# Designing a nanobody against an ArsC/Spx/MgsR family protein

The target is an ArsC/Spx/MgsR family protein from Lactococcus garvieae.

Target sequence: MIYIYCDKSDNRFQKSVVWLQDHKLDFSIINPRSITTDLIFQALRVSENGFDDLLIPFEKMSSEKKEIYQFFCDDSMPVSTLLSVLRYTPMLMKSPMIFDDKNLMTGFDEYEIRKFLPRAYRELTRFR

Starting nanobody, numbered sequentially along the chain: QVQLQESGGGLVQSGGSLRLSCAASRNSGGLFLYGWYRQAPGNQRELVASIVGAVSRVYVDSVKGRFTISRDIAENTVYLQMNSLNPEDTAVYYCKGYNSVDGDLDAYWGKGTQVTVSS

The two are predicted to dock like this:
Amino acid sequence: MIYIYCDKSDNRFQKSVVWLQDHKLDFSIINPRSITTDLIFQALRVSENGFDDLLIPFEKMSSEKKEIYQFFCDDSMPVSTLLSVLRYTPMLMKSPMIFDDKNLMTGFDEYEIRKFLPRAYRELTRFR
Amino acid sequence: QVQLQESGGGLVQSGGSLRLSCAASRNSGGLFLYGWYRQAPGNQRELVASIVGAVSRVYVDSVKGRFTISRDIAENTVYLQMNSLNPEDTAVYYCKGYNSVDGDLDAYWGKGTQVTVSS
Repeated sequence: MIYIYCDKSDNRFQKSVVWLQDHKLDFSIINPRSITTDLIFQALRVSENGFDDLLIPFEKMSSEKKEIYQFFCDDSMPVSTLLSVLRYTPMLMKSPMIFDDKNLMTGFDEYEIRKFLPRAYRELTRFR
Repeated sequence: QVQLQESGGGLVQSGGSLRLSCAASRNSGGLFLYGWYRQAPGNQRELVASIVGAVSRVYVDSVKGRFTISRDIAENTVYLQMNSLNPEDTAVYYCKGYNSVDGDLDAYWGKGTQVTVSS
């Protein structure tokens, strides 16, 4: 299942939706009210650089967001706690955030989004 | 509307103890209680203790070992246990919470509760 997390509909979210629809891919839209710690954990597990891949740039954070961000600077902080922080403050996450069980993309990139195509589509019709 | 209510302040002798409570109304699903700040006369409001999740606690150095922050998720309440109080702890203590509104993060404050420590 492909998930698109989005806090506000913008051009990058719209491009992502249109691209997935044009390629006949099923997806589910997740918003701040419907995001869960399990979905955040799924995005985290497929990230290359951990929470840094999920969080908005520090220079774009308000003072309130920076105060919460300090929890991510503490190496002793349990992952389960950090997932809960993001569940209650989802605006600290990048938007759009597109992921499945193998891939994560933040924002829109017309070449990166191709990694969500089914393996059969990207390979000839042989099973695997 | 989100409303925060502090209680437990008062007058106490040096070396004594107080327990502050902060309860939030159940008007919003996006609210979480962050922690406690204090403001003494003529000073800026300062962080005393914060808590996120079940166990992630931060304290200002001057209260470490004397103050303990905790929460009761079922009662939507955060507590500050203050032991070994001294006159320098005299201040108005404020509870702070956060609420998510339309992809932003809004801070909410209680009205404050006075703590006075006599020598």

All structures and binding outcomes here are computed predictions, not measurements.

## Y34->K/L105->W

Problem: The starting binder has no reliable modelled pose, so its contacts are unknown. What does Y34->K/L105->W, in CDR1 and CDR3, do to its binding?

Solution: It impairs predicted binding. The mutant has no dependable pose either, so contacts cannot explain the loss or assign it to one change.

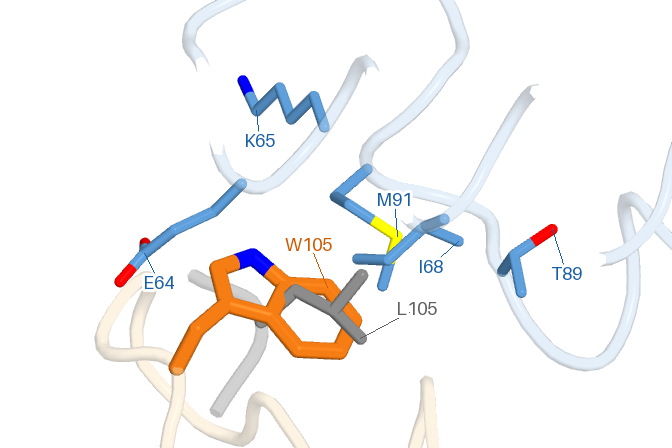
L105->W near target E64, K65, I68, T89 and M91, with the old side chain in gray, the new one in orange and target residues in blue. Only one of the repeated predictions is pictured each time, with dashes for its possible hydrogen bonds; the description keeps to bonds found in a majority of the models.

## K96->Y

Problem: Binder K96, in CDR3, has no known partner in the starting design. In what direction, if any, does K96->Y move binding?

Solution: Downward, by prediction. The lost positive charge may matter, but the pose stays too uncertain to tell. The starting design remains the current lead.

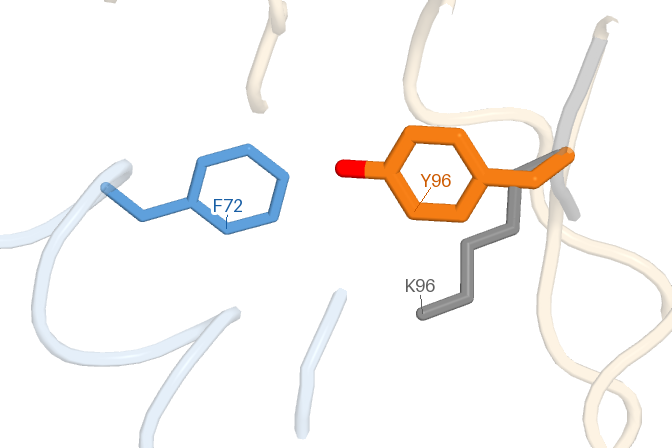
K96->Y in superimposed models, with target F72.

## S56->I/A107->S

Problem: Binder S56 in CDR2 and A107 in CDR3 also lack known contacts. Were the binder to carry S56->I/A107->S, how would it fare against the current lead?

Solution: It is predicted to fare better, and becomes the current lead. A credible pose emerges, with I56 resting against target T81 and S84, and S107 hydrogen bonding to target E64. Added nonpolar surface and a new hydroxyl could each help, but their effects are not separated.

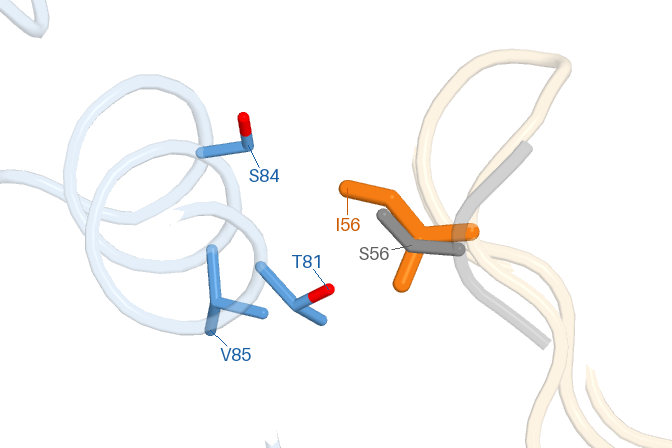
S56->I in superimposed models, with target T81, S84 and V85.

## Y98->H/L105->K

Problem: In the binder's CDR3, Y98 touches target E64 and hydrogen bonds to E67, while L105 lies against target E64, K65 and I68. What does Y98->H/L105->K do to binding?

Solution: It weakens predicted binding, and the pose becomes unreliable. Histidine may be too short to reach E67, and lysine brings a charge beside nonpolar I68 and positive K65. Either could be responsible.

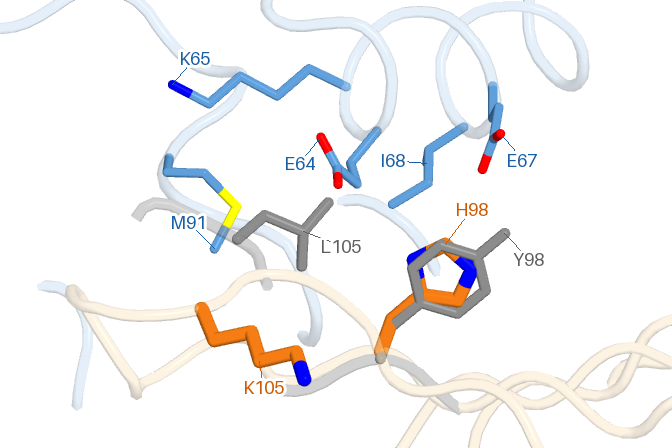
Y98->H/L105->K in superimposed models, with target E64, K65, E67, I68 and M91.

## I56->N

Problem: Binder I56 rests against target T81 and S84. Which way, if any, does I56->N move binding?

Solution: Predicted binding stays about where it is. N56 hydrogen bonds to target S84, which plausibly makes up for the lost packing on this polar patch. The current lead keeps I56.

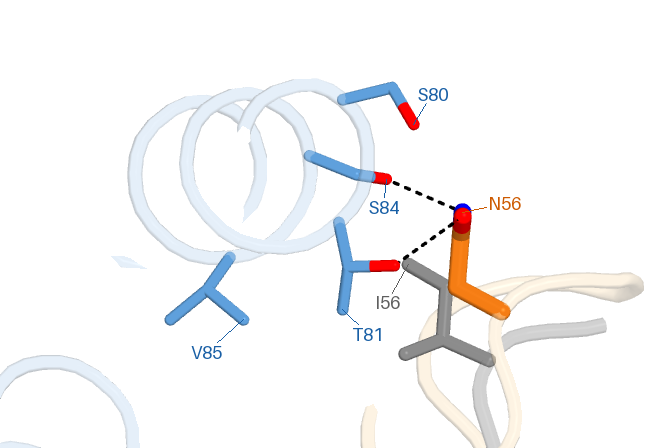
I56->N with target S80, T81, S84 and V85.

## L33->D

Problem: Binder L33, in CDR1, sits against target I68 and F71. How would a mutant with L33->D compare with the current lead?

Solution: It is predicted to do far worse, and no trustworthy pose remains. Aspartate probably pays heavily for shedding water beside two hydrophobic side chains that offer its charge no partner.

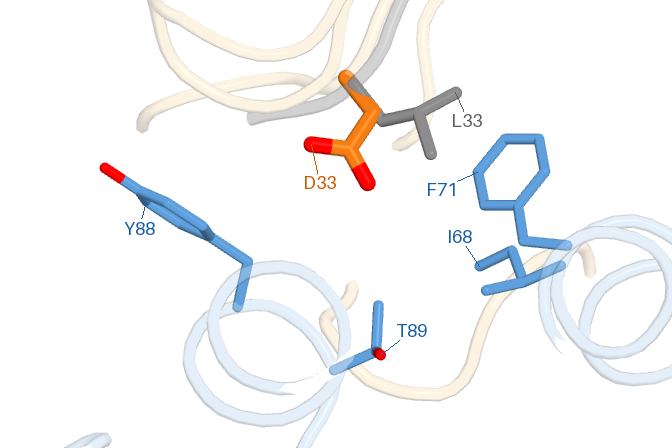
L33->D in superimposed models, with target I68, F71, Y88 and T89.

## R57->K

Problem: Binder R57, in CDR2, makes no consistent contact with the target. What effect does R57->K have on binding?

Solution: It enhances predicted binding, and the mutant becomes the current lead. K57 only grazes target F72, but its surroundings shift. Binder framework residues Y37 and L47 now meet target F71, binder S50 meets F72, and I56 leaves target T81. The benefit seems indirect, perhaps from a better seating against the two aromatic rings.

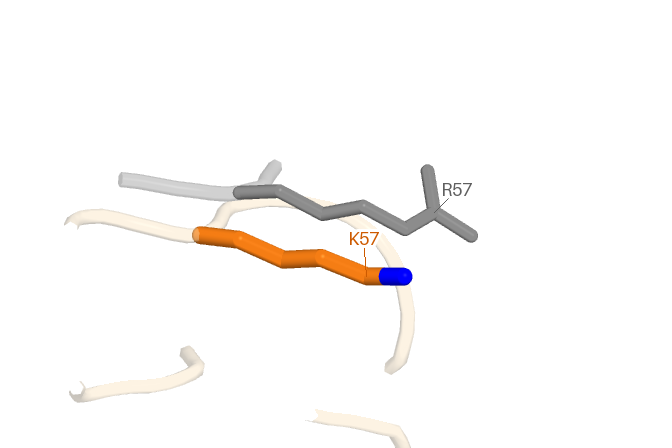
R57->K, with no target residue near enough to be drawn.

## I56->N/S107->N

Problem: Binder I56 now contacts target F72, S84, V85 and Y88, while S107 touches and hydrogen bonds to target E64. In what direction, if any, does I56->N/S107->N shift binding?

Solution: Downward, in the prediction. N107 keeps the bond to E64, and N56 hydrogen bonds to target T81 and S84. Binder V52 and V58 pick up target V85 and M77, respectively, but Y37, L47 and S50 lose their hold on target F71 and F72.

I56->N was neutral earlier, so either isoleucine matters more in its new, more hydrophobic setting, or N107 carries a cost, or both.

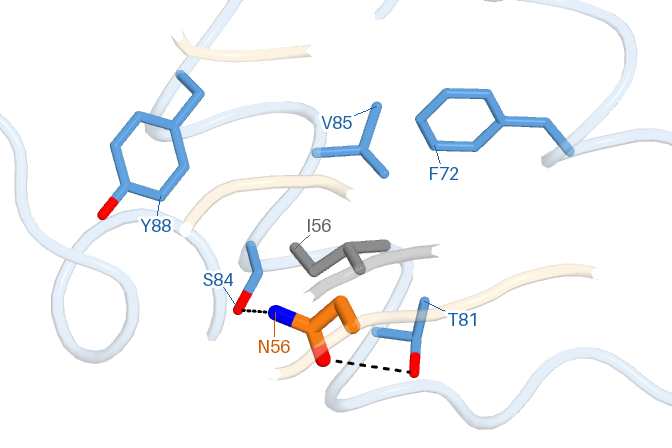
I56->N with target F72, T81, S84, V85 and Y88.

## L33->T/Y98->K

Problem: Binder L33 contacts target I68 and F72, and Y98 touches target E64 while hydrogen bonding to E67. With L33->T/Y98->K, how would the binder fare against the current lead?

Solution: Far worse, by prediction, with no dependable pose. Threonine likely covers less of the hydrophobic patch, and lysine gives up the tyrosine's ring and hydroxyl. The blame cannot be divided, but a positive charge near the glutamates does not rescue the pair.

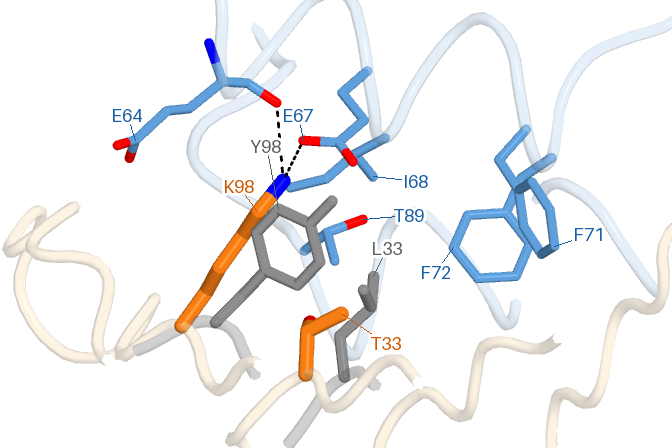
L33->T/Y98->K with target E64, E67, I68, F71, F72 and T89.

## S107->K

Problem: Binder S107 lies against the acidic target residue E64 and hydrogen bonds to it. What does S107->K do to binding?

Solution: It sharply impairs predicted binding, and the pose is no longer reliable. Although lysine could in principle pair with glutamate, this position may suit only a short side chain. Opposite charges help only if the geometry lets them meet.

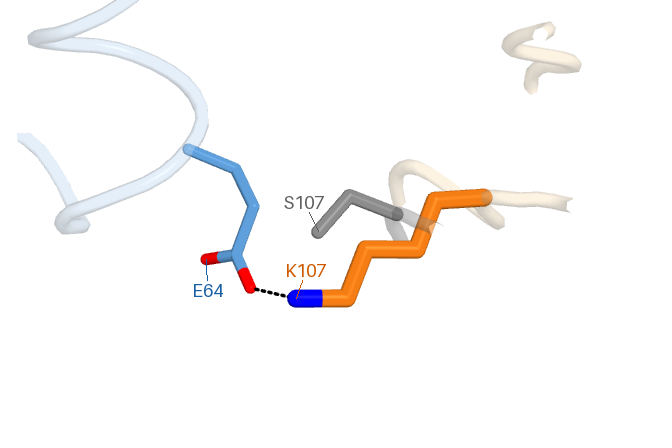
S107->K with target E64.

## Y98->L

Problem: Binder Y98 touches target E64 and hydrogen bonds to E67. Where, if anywhere, does Y98->L move binding?

Solution: Downward, according to the model. L98 merely brushes target E64 and I68, and cannot bond to E67. Binder V58 gains target M77, but Y37 loses target F71, and S50 and V52 lose F72. This lone change suggests that tyrosine's reach and hydroxyl help position the wider interface.

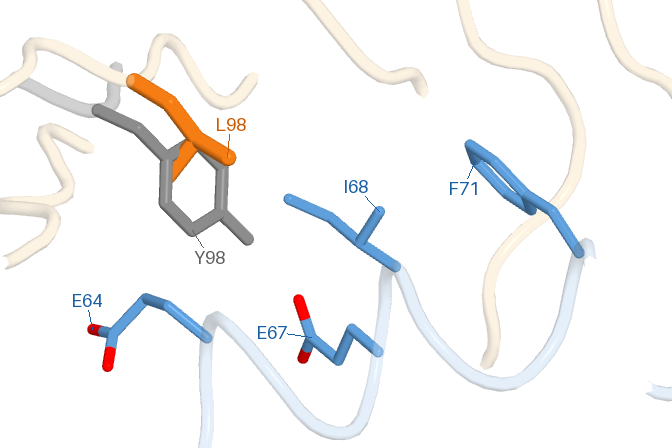
Y98->L with target E64, E67, I68 and F71.

## D102->H/L105->I

Problem: In the binder's CDR3, D102 grazes target K8, and L105 contacts target E64, K65, I68 and M91. Were the binder to carry D102->H/L105->I, how would it compare with the current lead?

Solution: It is predicted to be about on par, so the current lead stands. Both new residues keep their predecessors' contacts. Binder F32 moves from target Y88 to I68, and binder D104 hydrogen bonds to target S62. Isoleucine seems an adequate stand-in for leucine, though the two changes could offset each other.

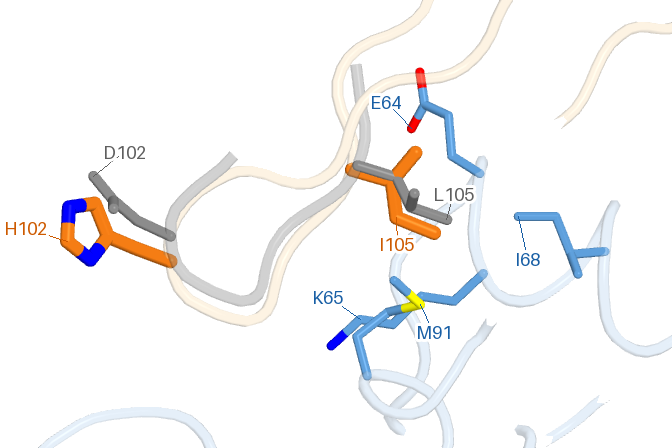
D102->H/L105->I with target E64, K65, I68 and M91.

## D102->W

Problem: Binder D102 has only its glancing contact with target K8. How does D102->W affect binding?

Solution: It reduces predicted binding. W102 just skims target D7. Binder Y98 gains target I68, but the backbone of binder G103 loses its hydrogen bond to target K65. The large ring may disturb the loop while finding little to bury itself against.

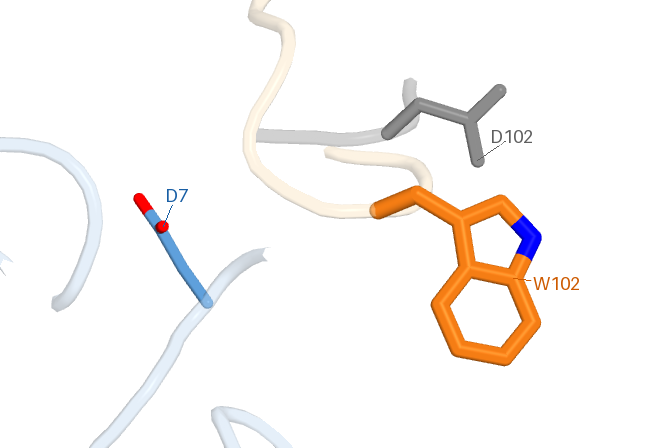
D102->W with target D7.

## S107->R

Problem: Binder S107 still touches target E64 and hydrogen bonds to it. In what direction, if any, does S107->R take binding?

Solution: Steeply downward, by prediction, leaving no credible pose. Arginine repeats the result with lysine, supporting the inference that a long, positive side chain fits poorly here despite the nearby acid.

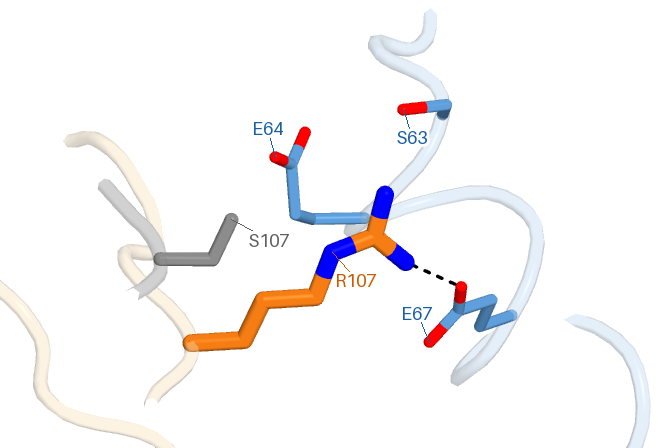
S107->R with target S63, E64 and E67.

## S50->A/Y98->S

Problem: Binder S50, in CDR2, rests on target F72, and Y98 contacts target E64 and bonds to E67. How would a mutant carrying S50->A/Y98->S fare against the current lead?

Solution: It is expected to fare far worse, and its pose is uncertain. Serine has a hydroxyl but probably cannot reach E67 from position 98. That fits the loss seen with Y98->L, although S50->A may also contribute.

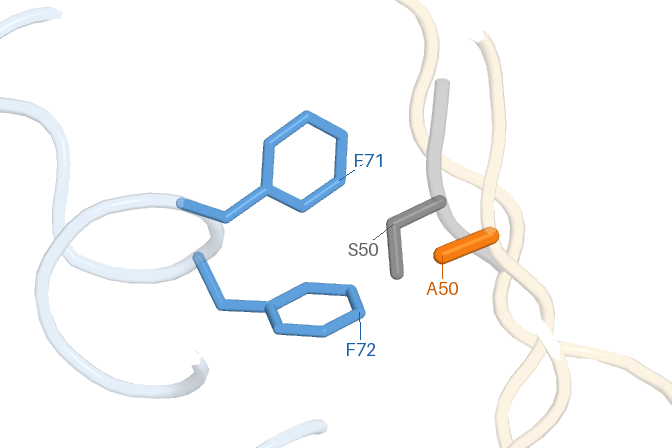
S50->A with target F71 and F72.

## L105->V

Problem: Binder L105 lies against target E64, K65, I68 and M91. What does L105->V do to binding?

Solution: It greatly enhances predicted binding, and the mutant becomes the current lead. V105 keeps E64, K65 and M91 but releases I68. Binder F32 and Y98 now reach target I68, with F32 leaving Y88.

The smaller side chain may let its neighbors settle more closely. Similar shifts appear in mutants that bring no gain, however, so contacts do not fully explain the size of this one.

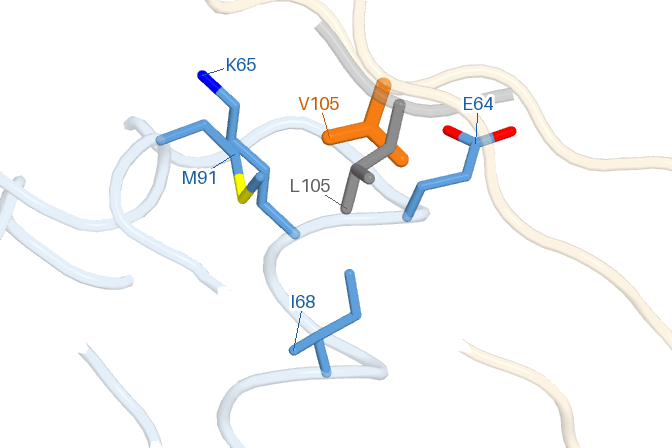
L105->V with target E64, K65, I68 and M91.

## L33->M/A54->P

Problem: Binder L33 contacts target I68 and F72, while A54, in CDR2, has no lasting target contact. Which way, if any, does L33->M/A54->P move binding?

Solution: Upward, in the prediction, making this mutant the current lead. M33 spans target I68, F71 and F72, and P54 rests on target Y88. Binder V105 regains target I68, while V52 leaves target Y88 and Y98 stops packing against E64 and I68.

Flexible methionine may mold to the hydrophobic patch, and proline may steady the loop against an aromatic ring. Neither change is tested alone.

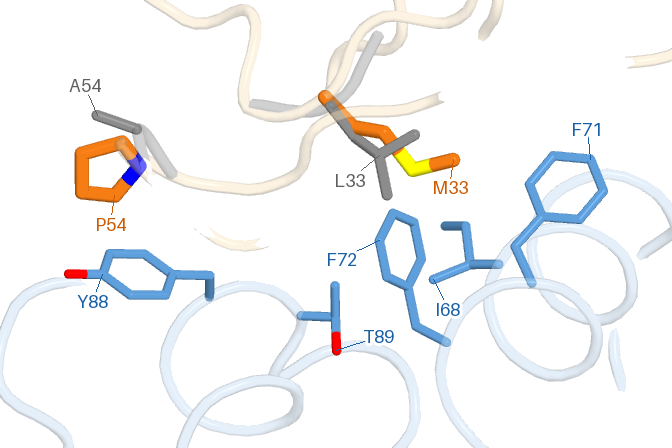
L33->M/A54->P with target I68, F71, F72, Y88 and T89.

## I56->E/S107->E

Problem: Binder I56 contacts target F72, S84, V85 and Y88, and S107 hydrogen bonds to target E64. Were the binder to carry I56->E/S107->E, how would it fare against the current lead?

Solution: It is predicted to fare worse. E56 hydrogen bonds to S84 and still touches V85, but gives up F72 and Y88. E107 brings its negative charge close to target E64 and E67, and binder Y37 loses target F71. Lost hydrophobic contact and charge repulsion are both plausible causes.

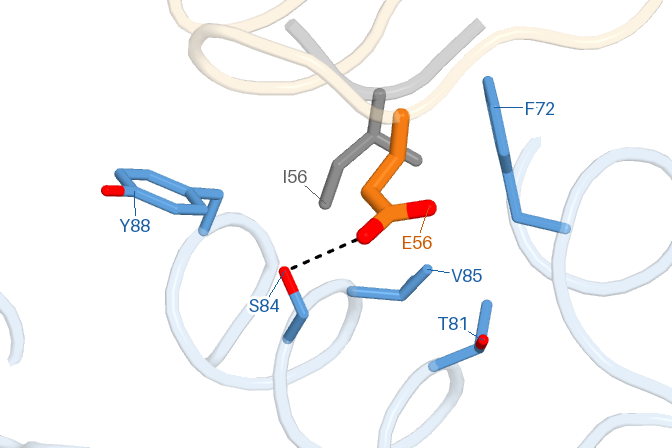
I56->E with target F72, T81, S84, V85 and Y88.

## What this target wants from a binder

The best design carries L33->M/A54->P/S56->I/R57->K/L105->V/A107->S. It is predicted to bind far better than the starting nanobody, and its interface is modelled with confidence.

Final sequence: QVQLQESGGGLVQSGGSLRLSCAASRNSGGLFMYGWYRQAPGNQRELVASIVGPVIKVYVDSVKGRFTISRDIAENTVYLQMNSLNPEDTAVYYCKGYNSVDGDVDSYWGKGTQVTVSS

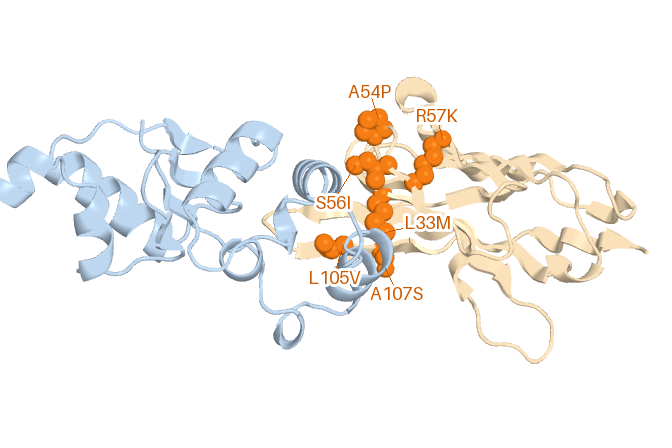
The whole final complex, with the target in pale blue, the binder in pale orange and the side chains that differ from the start as orange spheres.

The predictions favor mostly nonpolar cover for the target's helical residues I68, F71, F72, V85 and Y88. Binder M33 spans the first three, with F32 also on I68. Binder Y37, L47 and V58 meet F71, while S50, V52, I56 and V58 meet F72. Binder P54 and I56 cover Y88, and I56 also reaches V85. Lysine is preferred to arginine at neighboring position 57, apparently for an indirect reason.

Along the charged edge of this patch, the predictions favor well-placed polar groups in the binder's CDR3. K96 forms a salt bridge with target E67, Y98 hydrogen bonds to the same residue, the G103 backbone bonds to target K65, and the short S107 bonds to target E64. Position 105 does best with a compact valine against target E64, K65, I68 and M91.

The same predictions argue against aspartate at binder position 33, replacing K96 or Y98, tryptophan at 102, and lysine or arginine at 107. With less certainty, because the changes come in pairs, they also disfavor threonine at 33, tryptophan or lysine at 105, and glutamate at 56 or 107.